Side-chain replacements in a nanobody directed at a bacterial DUF91 protein

The target is a bacterial DUF91 domain-containing protein, or possibly one domain of it: MISSCNEVKTDKIISVSENRRTFRVNNSSSLSINKVEVDGCYISSGLKCDYLFEIIDKEIKQIFYVELKGKNIEHGIKQLEATIKYCLSVHKNIPKECYIVASRVPKSSTSSQKLKKEFKRKNNIQLFIDTKTKEIIV

The starting nanobody, numbered sequentially along its chain, is: QVQLQESGGGLVQAGGSLRLSCAASGSISNIYLSTWYRQAPGKQREWVATMYPNGFTLYASSVEGRFTLSRDNAKNTVYLQMNSLKPEDTAVYYCNLPSFQDDYWGQGTQVTVSS

Predicted starting complex, target first:
């Protein structure tokens, strides 16, 4: 039951892009990273984010849920939450982080900070909201 | 309802080989991971090997190079080929086939490796 929606990579740089929005993983340690295309591939119905990444060091040690979004950040948050719930049987008890990379974020940094704080309070997961490009180092 | 049945365990001398099988009795079309664990008496359960949907496979360092995980999708069966067995491989081996929605476990098969 091999799915083309999964791709395990050891590349130094792993990225996903949509409409000039990019999420990039700097993998200088050459860990095995399973890149999962979620929306329109692995999960076909309901709310879901675009991608997730499983960071593998002997076992899955970290998960990143990623949404590439035009401007509706609040909807992106709902997509992330639905994906986390969908994946719980495989991902429970594994540290998680969520990322939204948007074309535009509201000018008020207070609004973005409030969304991040509420997400952390509700889900106990750190949410990152960035414009255009986000790079993380694993 | 889905049931997993492990088989292929038994008694073997050190240096020998066994092939464990994990067969599903129902439809498991959405299985995400194919995993083996083992538990020796008095010890905590230990991860052995995992196969991802695209065939990428990871092994615990204690078994790497000796064990091979494989899957026959037509038979809904996962295999663990165990070569160059050592007494420390003695354990009950459990098959685990989680999907994103459900977590399936077998009841275990005993492997005993005599010196």
């Amino acid at each position: 039951m091999i799915s083309s929606c999964n791709e395990v990579k050891t590349d130094k740089i792993i990225s996903v892009s949509e409409n000039r929005r990019t999420f990039r993983v700097n993998n200088s340690s050459s860990l095995s990273i399973n890149k999962v295309e979620v929306d329109g591939c692995y999960i076909s119905s309901g709310l879901k984010c675009d991608y997730l990444f499983e960071i593998i060091d002997k076992e899955i040690k970290q998960i990143f849920y990623v949404e590439l979004k035009g401007k509706n950040i609040e909807h992106g948050i709902k997509q992330l939450e639905a994906t986390i719930k969908y994946c719980l049987s495989v991902h429970k008890n594994i540290p998680k982080e969520c990322y939204i990379v948007a074309s535009r974020v509201p000018k008020s940094s207070t609004s973005s900070q409030k969304l991040k704080k509420e997400f952390k309070r509700k889900n106990n997961i750190q949410l990152f909201i960035d414009t255009k490009t986000k790079e993380i180092i694993v | 309802q889905v049931q997993l049945q492990e088989s292929g365990g038994g008694l073997v001398q050190a240096g020998g080989s066994l092939r464990l099988s994990c067969a599903a009795s129902g439809s498991i079309s959405n299985i995400y991971l194919s995993t083996w664990y083992r538990q020796a008496p008095g010890k905590q359960r230990e991860w052995v090997a995992t196969m991802y949907p695209n065939g990428f496979t990871l092994y615990a360092s204690s078994v790497e190079g000796r064990f091979t995980l494989s899957r026959d999708n037509a038979k809904n069966t996962v295999y663990l080929q165990m070569n160059s067995l050592k007494p420390e491989d003695t354990a009950v081996y459990y098959c685990n086939l989680p999907s994103f929605q459900d977590d399936y476990w077998g009841q275990g098969t005993q492997v005993t490796v005599s010196s």

All structures and effects on binding are estimates from a structure prediction model, not measurements.

The first variant replaces F with Y at position 56 in CDR2 and F with W at position 100 in CDR3. Predicted affinity rises. Y56 keeps the contact with target V8, and its hydroxyl allows a hydrogen bond to target S32. The larger W100 still lies against target Y42, Y86, C87 and V90 and now reaches H91, although a backbone hydrogen bond to S89 is lost. Either replacement may be responsible, and both enter the working design.

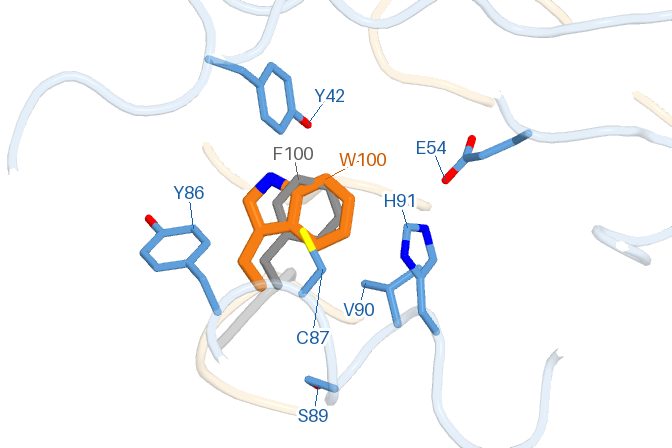
F to W at position 100 among target Y42, Y86, C87, V90 and H91, with the old side chain gray, the new one orange and target residues blue. The close-ups each come from a single predicted structure, whose polar contacts are dashed; some don't hold up in repeat predictions, and the text doesn't count them.

Next come P to I at position 53 and Y to E at position 56, both in CDR2. Predicted affinity falls sharply, and the model cannot place the nanobody reliably. P53 had rested on target I2, S3 and N6. Glutamate may be a poor substitute for a ring beside the nonpolar target V8. The pair is dropped.

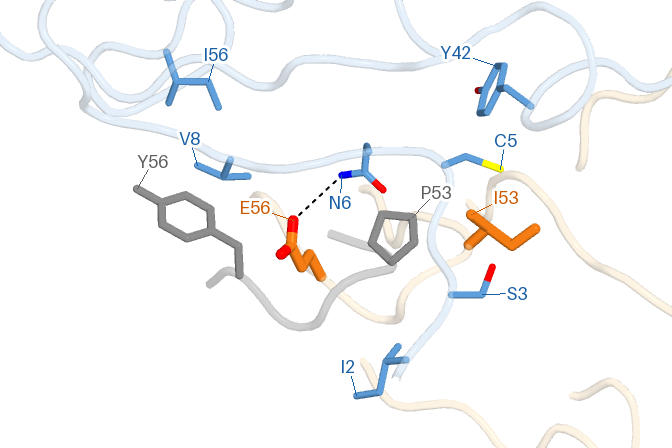
P to I at position 53 and Y to E at position 56, near target I2, S3, N6 and V8.

With N to H at position 30 and Y to I at position 32, both in CDR1, predicted affinity is much lower and no dependable complex emerges. N30 touches only target I2, whereas Y32 hydrogen-bonds to target N6, N34 and E54 and lies against Y42 and V90. Isoleucine cannot make those bonds, so it is the likelier cause.

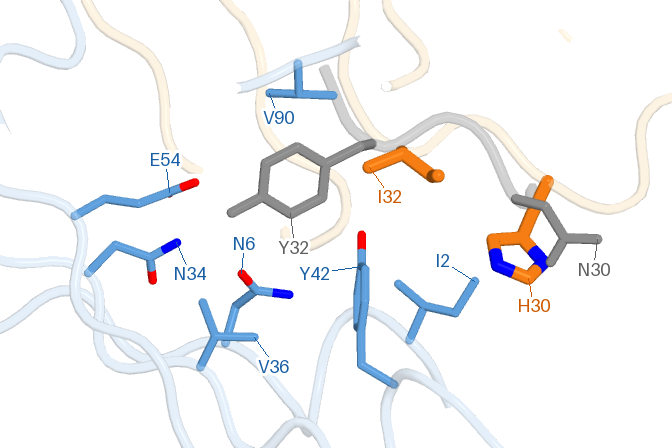
Y to I at position 32 and N to H at position 30, overlaid on the earlier pose with target I2, N6, N34 and E54.

Replacing S with I at position 29 in CDR1 and Y with F at position 32 lowers predicted affinity steeply, leaving the binding mode uncertain. S29 only grazes target I2. Phenylalanine preserves the ring of Y32 but lacks its hydroxyl, which suggests that the hydrogen bonds matter, though I29 could contribute.

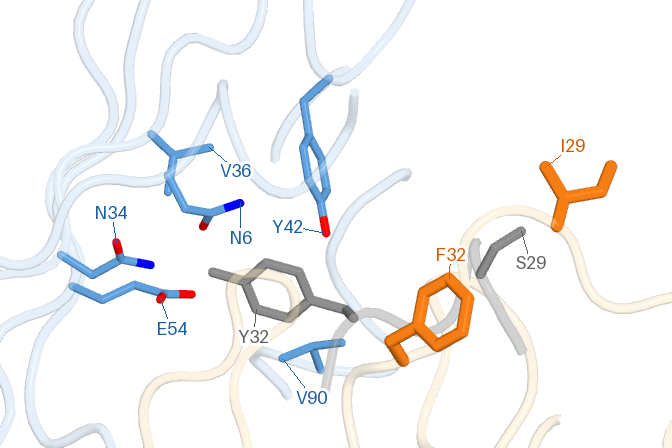
Y to F at position 32 and S to I at position 29, overlaid on the earlier pose with target N6, N34 and E54.

A single replacement, W to V at position 100, gives far lower predicted affinity and no reliable placement. Valine is nonpolar but presumably too small to span the target surface from Y42 to H91 that tryptophan covers.

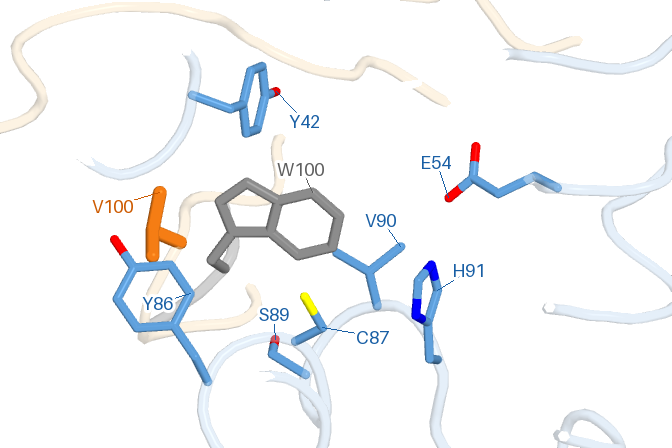
W to V at position 100, overlaid on the earlier pose with target Y42, Y86, V90 and H91.

Y to Q at position 32 is also tested alone. Predicted affinity falls a long way, and the complex is ill-defined. Glutamine can form hydrogen bonds, but it is shorter and has no ring to set against target Y42 and V90. Polarity alone appears insufficient.

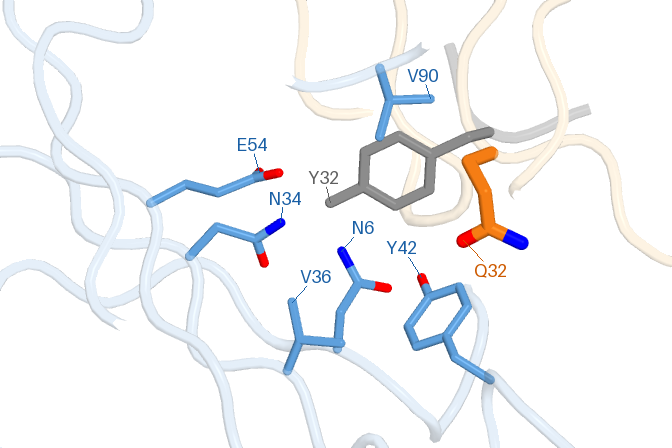
Y to Q at position 32, with target N34, Y42, E54 and V90.

The next variant combines N to V at position 30 with Y to W at position 32. Its predicted affinity is much lower, without a convincing pose. Tryptophan is bulkier than tyrosine, and its ring NH probably cannot stand in for the hydroxyl among target N6, N34 and E54. The effect of V30 is not separable.

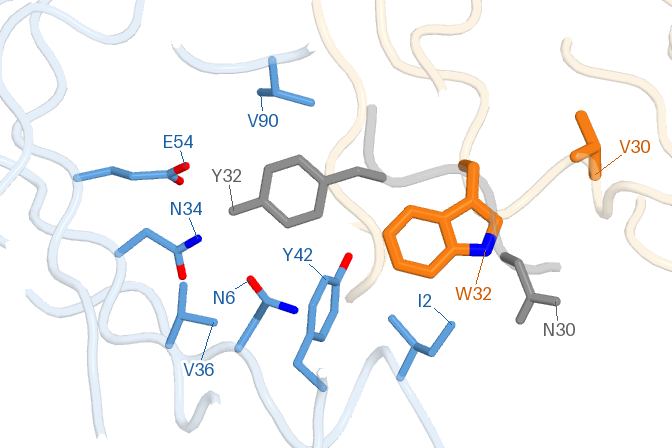
Y to W at position 32 and N to V at position 30, overlaid on the earlier pose with target I2, N6, N34 and E54.

When Y becomes K at position 32 and W becomes M at position 100, predicted affinity falls sharply and the model finds no settled arrangement. Lysine could in principle pair with target E54, and methionine is nonpolar, but these flexible chains replace two rings that share target Y42 and V90.

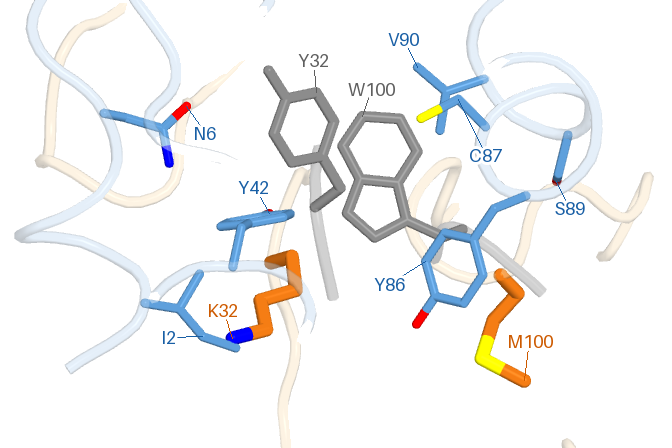
W to M at position 100 and Y to K at position 32, overlaid on the earlier pose with target Y42, Y86 and V90.

S to T at position 29 is paired with Y to E at position 52 in CDR2. Predicted affinity is far lower, and the pose is unresolved. Y52 lies on target N34, I56 and I60, so glutamate would put a charge against two isoleucines and near the acidic target E54. That seems more damaging than the conservative change at 29.

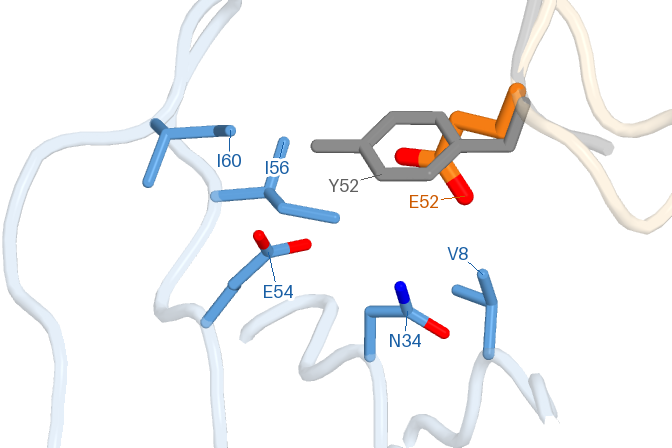
Y to E at position 52, overlaid on the earlier pose with target N34, E54, I56 and I60.

Replacing L with F at position 58 in CDR2 and D with N at position 102 in CDR3 raises predicted affinity. F58 keeps the contact with target I56 and exchanges target K58 for S32, while binder Y56 loses its hydrogen bond to that serine. N102 makes a backbone hydrogen bond to target S89, which aspartate only brushed. The broader ring or the removed charge may help, and both are retained.

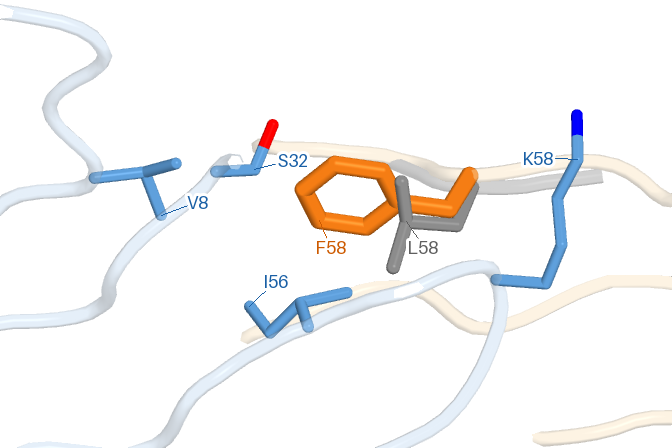
L to F at position 58, with target S32, I56 and K58.

Y to T at position 52 then accompanies N to D at position 102. Predicted affinity falls steeply, with no trustworthy pose. Since earlier designs accommodate D102, suspicion rests on threonine, which is probably too short to cover target I56 and I60.

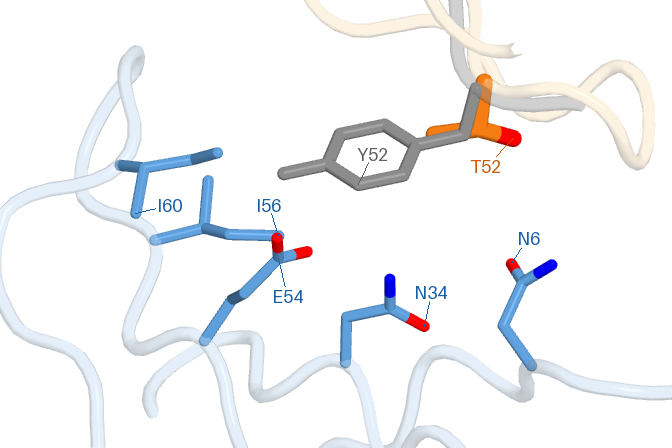
Y to T at position 52, overlaid on the earlier pose with target N34, I56 and I60.

The following variant carries P to I at position 53 and S to N at position 99 in CDR3. Predicted affinity is higher. I53 meets target S3, whereas proline in the working design met M1, and N99 preserves the backbone hydrogen bond to target S89. Binder L33 gains target I60, and Y52 gains target V8 and a hydrogen bond to E54, while F58 leaves target S32 and Q101 leaves target Y86. A small resettling of the loops may explain the gain. Both replacements are kept, and the tolerance of I53 points to E56 as the earlier liability.

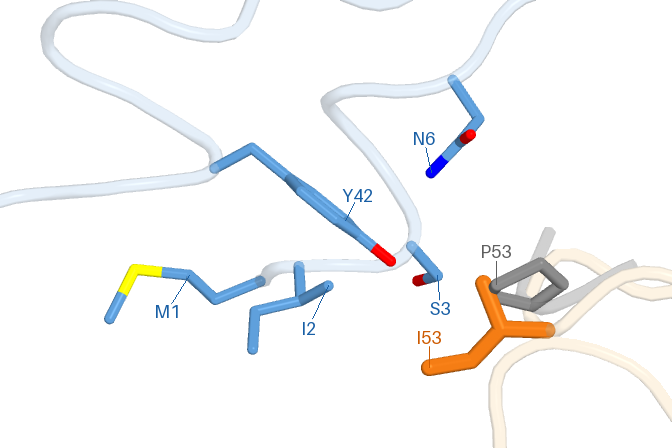
P to I at position 53, with target M1, I2, S3 and N6.

With Y to F at position 52 and Y to R at position 56, predicted affinity is much lower and placement becomes unreliable. F52 cannot hydrogen-bond to target E54. R56 removes a ring that contacts target V8 and by now again bonds to S32. Either loss could matter.

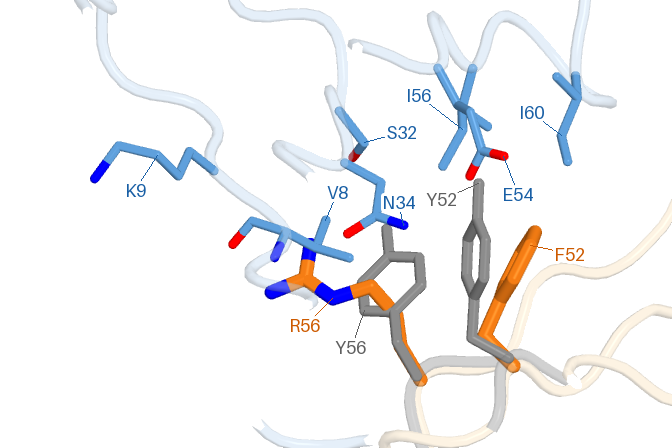
Y to F at position 52 and Y to R at position 56, overlaid on the earlier pose with target V8, S32 and E54.

Y to W at position 56 and N to E at position 99 together bring a large fall in predicted affinity and no clear pose. Tryptophan may fit poorly between target V8 and S32. Position 99 bonds to target S89 through the backbone, so the contacts do not reveal what glutamate does.

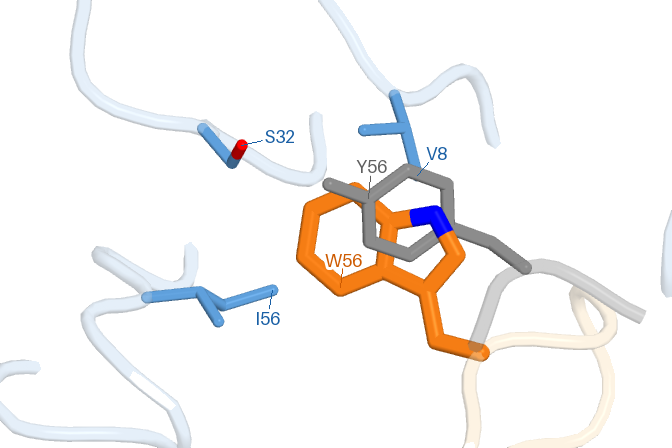
Y to W at position 56, with target V8, S32 and I56.

After Y to M at position 32 and N to L at position 102, predicted affinity again falls sharply, and the complex is poorly determined. N102 now scarcely meets target S89, so the likelier cause is methionine, which offers neither the ring nor the hydroxyl of Y32.

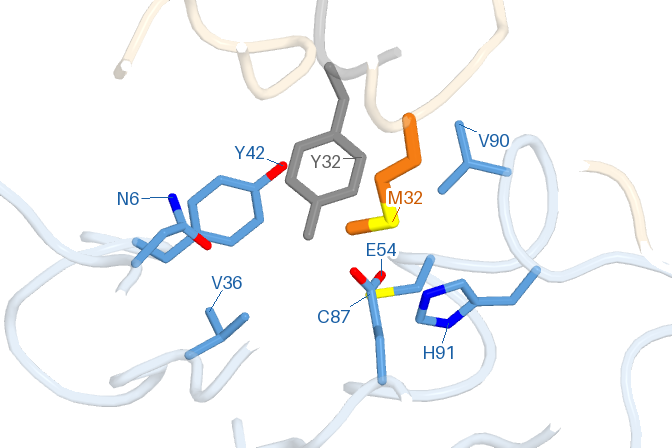
Y to M at position 32, with target N6, Y42, E54 and V90.

Another variant has I to L at position 53 and D to F at position 103 in CDR3. Predicted affinity is far lower, and the nanobody shifts on the target. The salt bridge from D103 to target K92 disappears, with F103 only skimming S89. L53 gives up target S3 for a glancing contact with I2. Binder Y32 also loses its bond to target N6, and L33 leaves target I60. The missing charge pair is a plausible cause, but is not isolated.

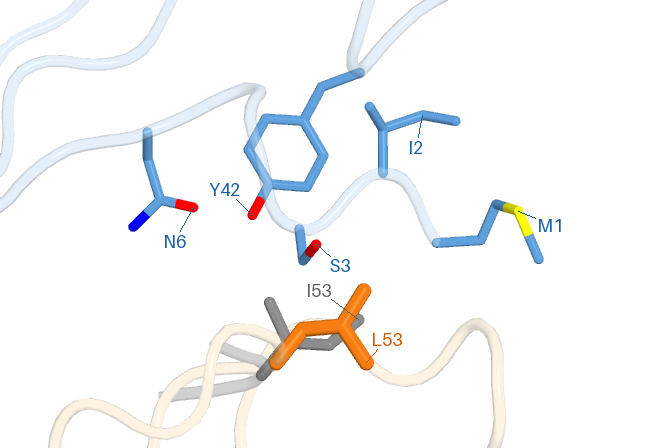
I to L at position 53, with target I2, S3 and N6.

I to N at position 53 is made alone, and predicted affinity rises. N53 keeps the contact with target S3 and adds hydrogen bonds to target N6 and Y42. Binder N54 also bonds to N6, while Y32 releases it. An amide seems to suit these polar partners better than a hydrocarbon does, and it is retained.

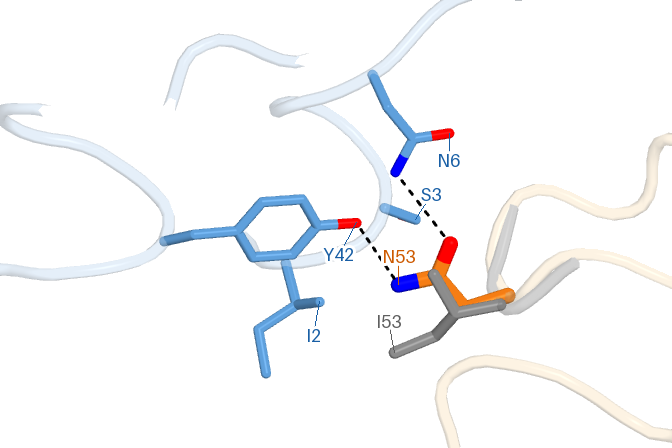
I to N at position 53, with target S3, N6 and Y42.

This working design is the best of the series, with a confidently modelled interface and much higher predicted affinity than the start. It differs at N53, Y56, F58, N99, W100 and N102: QVQLQESGGGLVQAGGSLRLSCAASGSISNIYLSTWYRQAPGKQREWVATMYNNGYTFYASSVEGRFTLSRDNAKNTVYLQMNSLKPEDTAVYYCNLPNWQNDYWGQGTQVTVSS

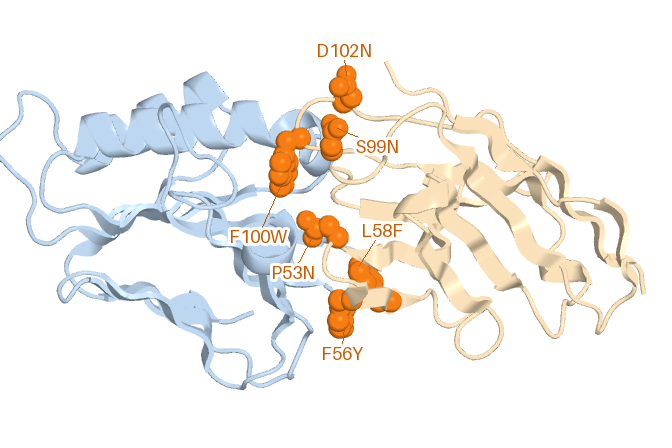
The final complex, with the target pale blue, the binder pale orange and side chains that differ from the start as orange spheres.

The predictions favor an interface built on aromatic side chains. Position 32 calls for tyrosine, with its ring against target Y42 and V90 and hydrogen bonds to N34 and E54. Position 100 needs a large ring over target Y42, Y86, C87, V90 and H91, with tryptophan in the best design. Tyrosine suits position 52, by target E54, I56 and I60, and position 56, by target V8 and S32, while phenylalanine at 58 covers target I56.

Around these rings, the model favors asparagine at 53 for target N6 and Y42, backbone hydrogen bonds from CDR3 to target S89, and aspartate at 103 opposite target K92. It argues against replacing Y32 or putting a small side chain at 100 and, on the weaker evidence of paired replacements, against altering Y52, placing a charge or tryptophan at 56, or removing the charge at 103.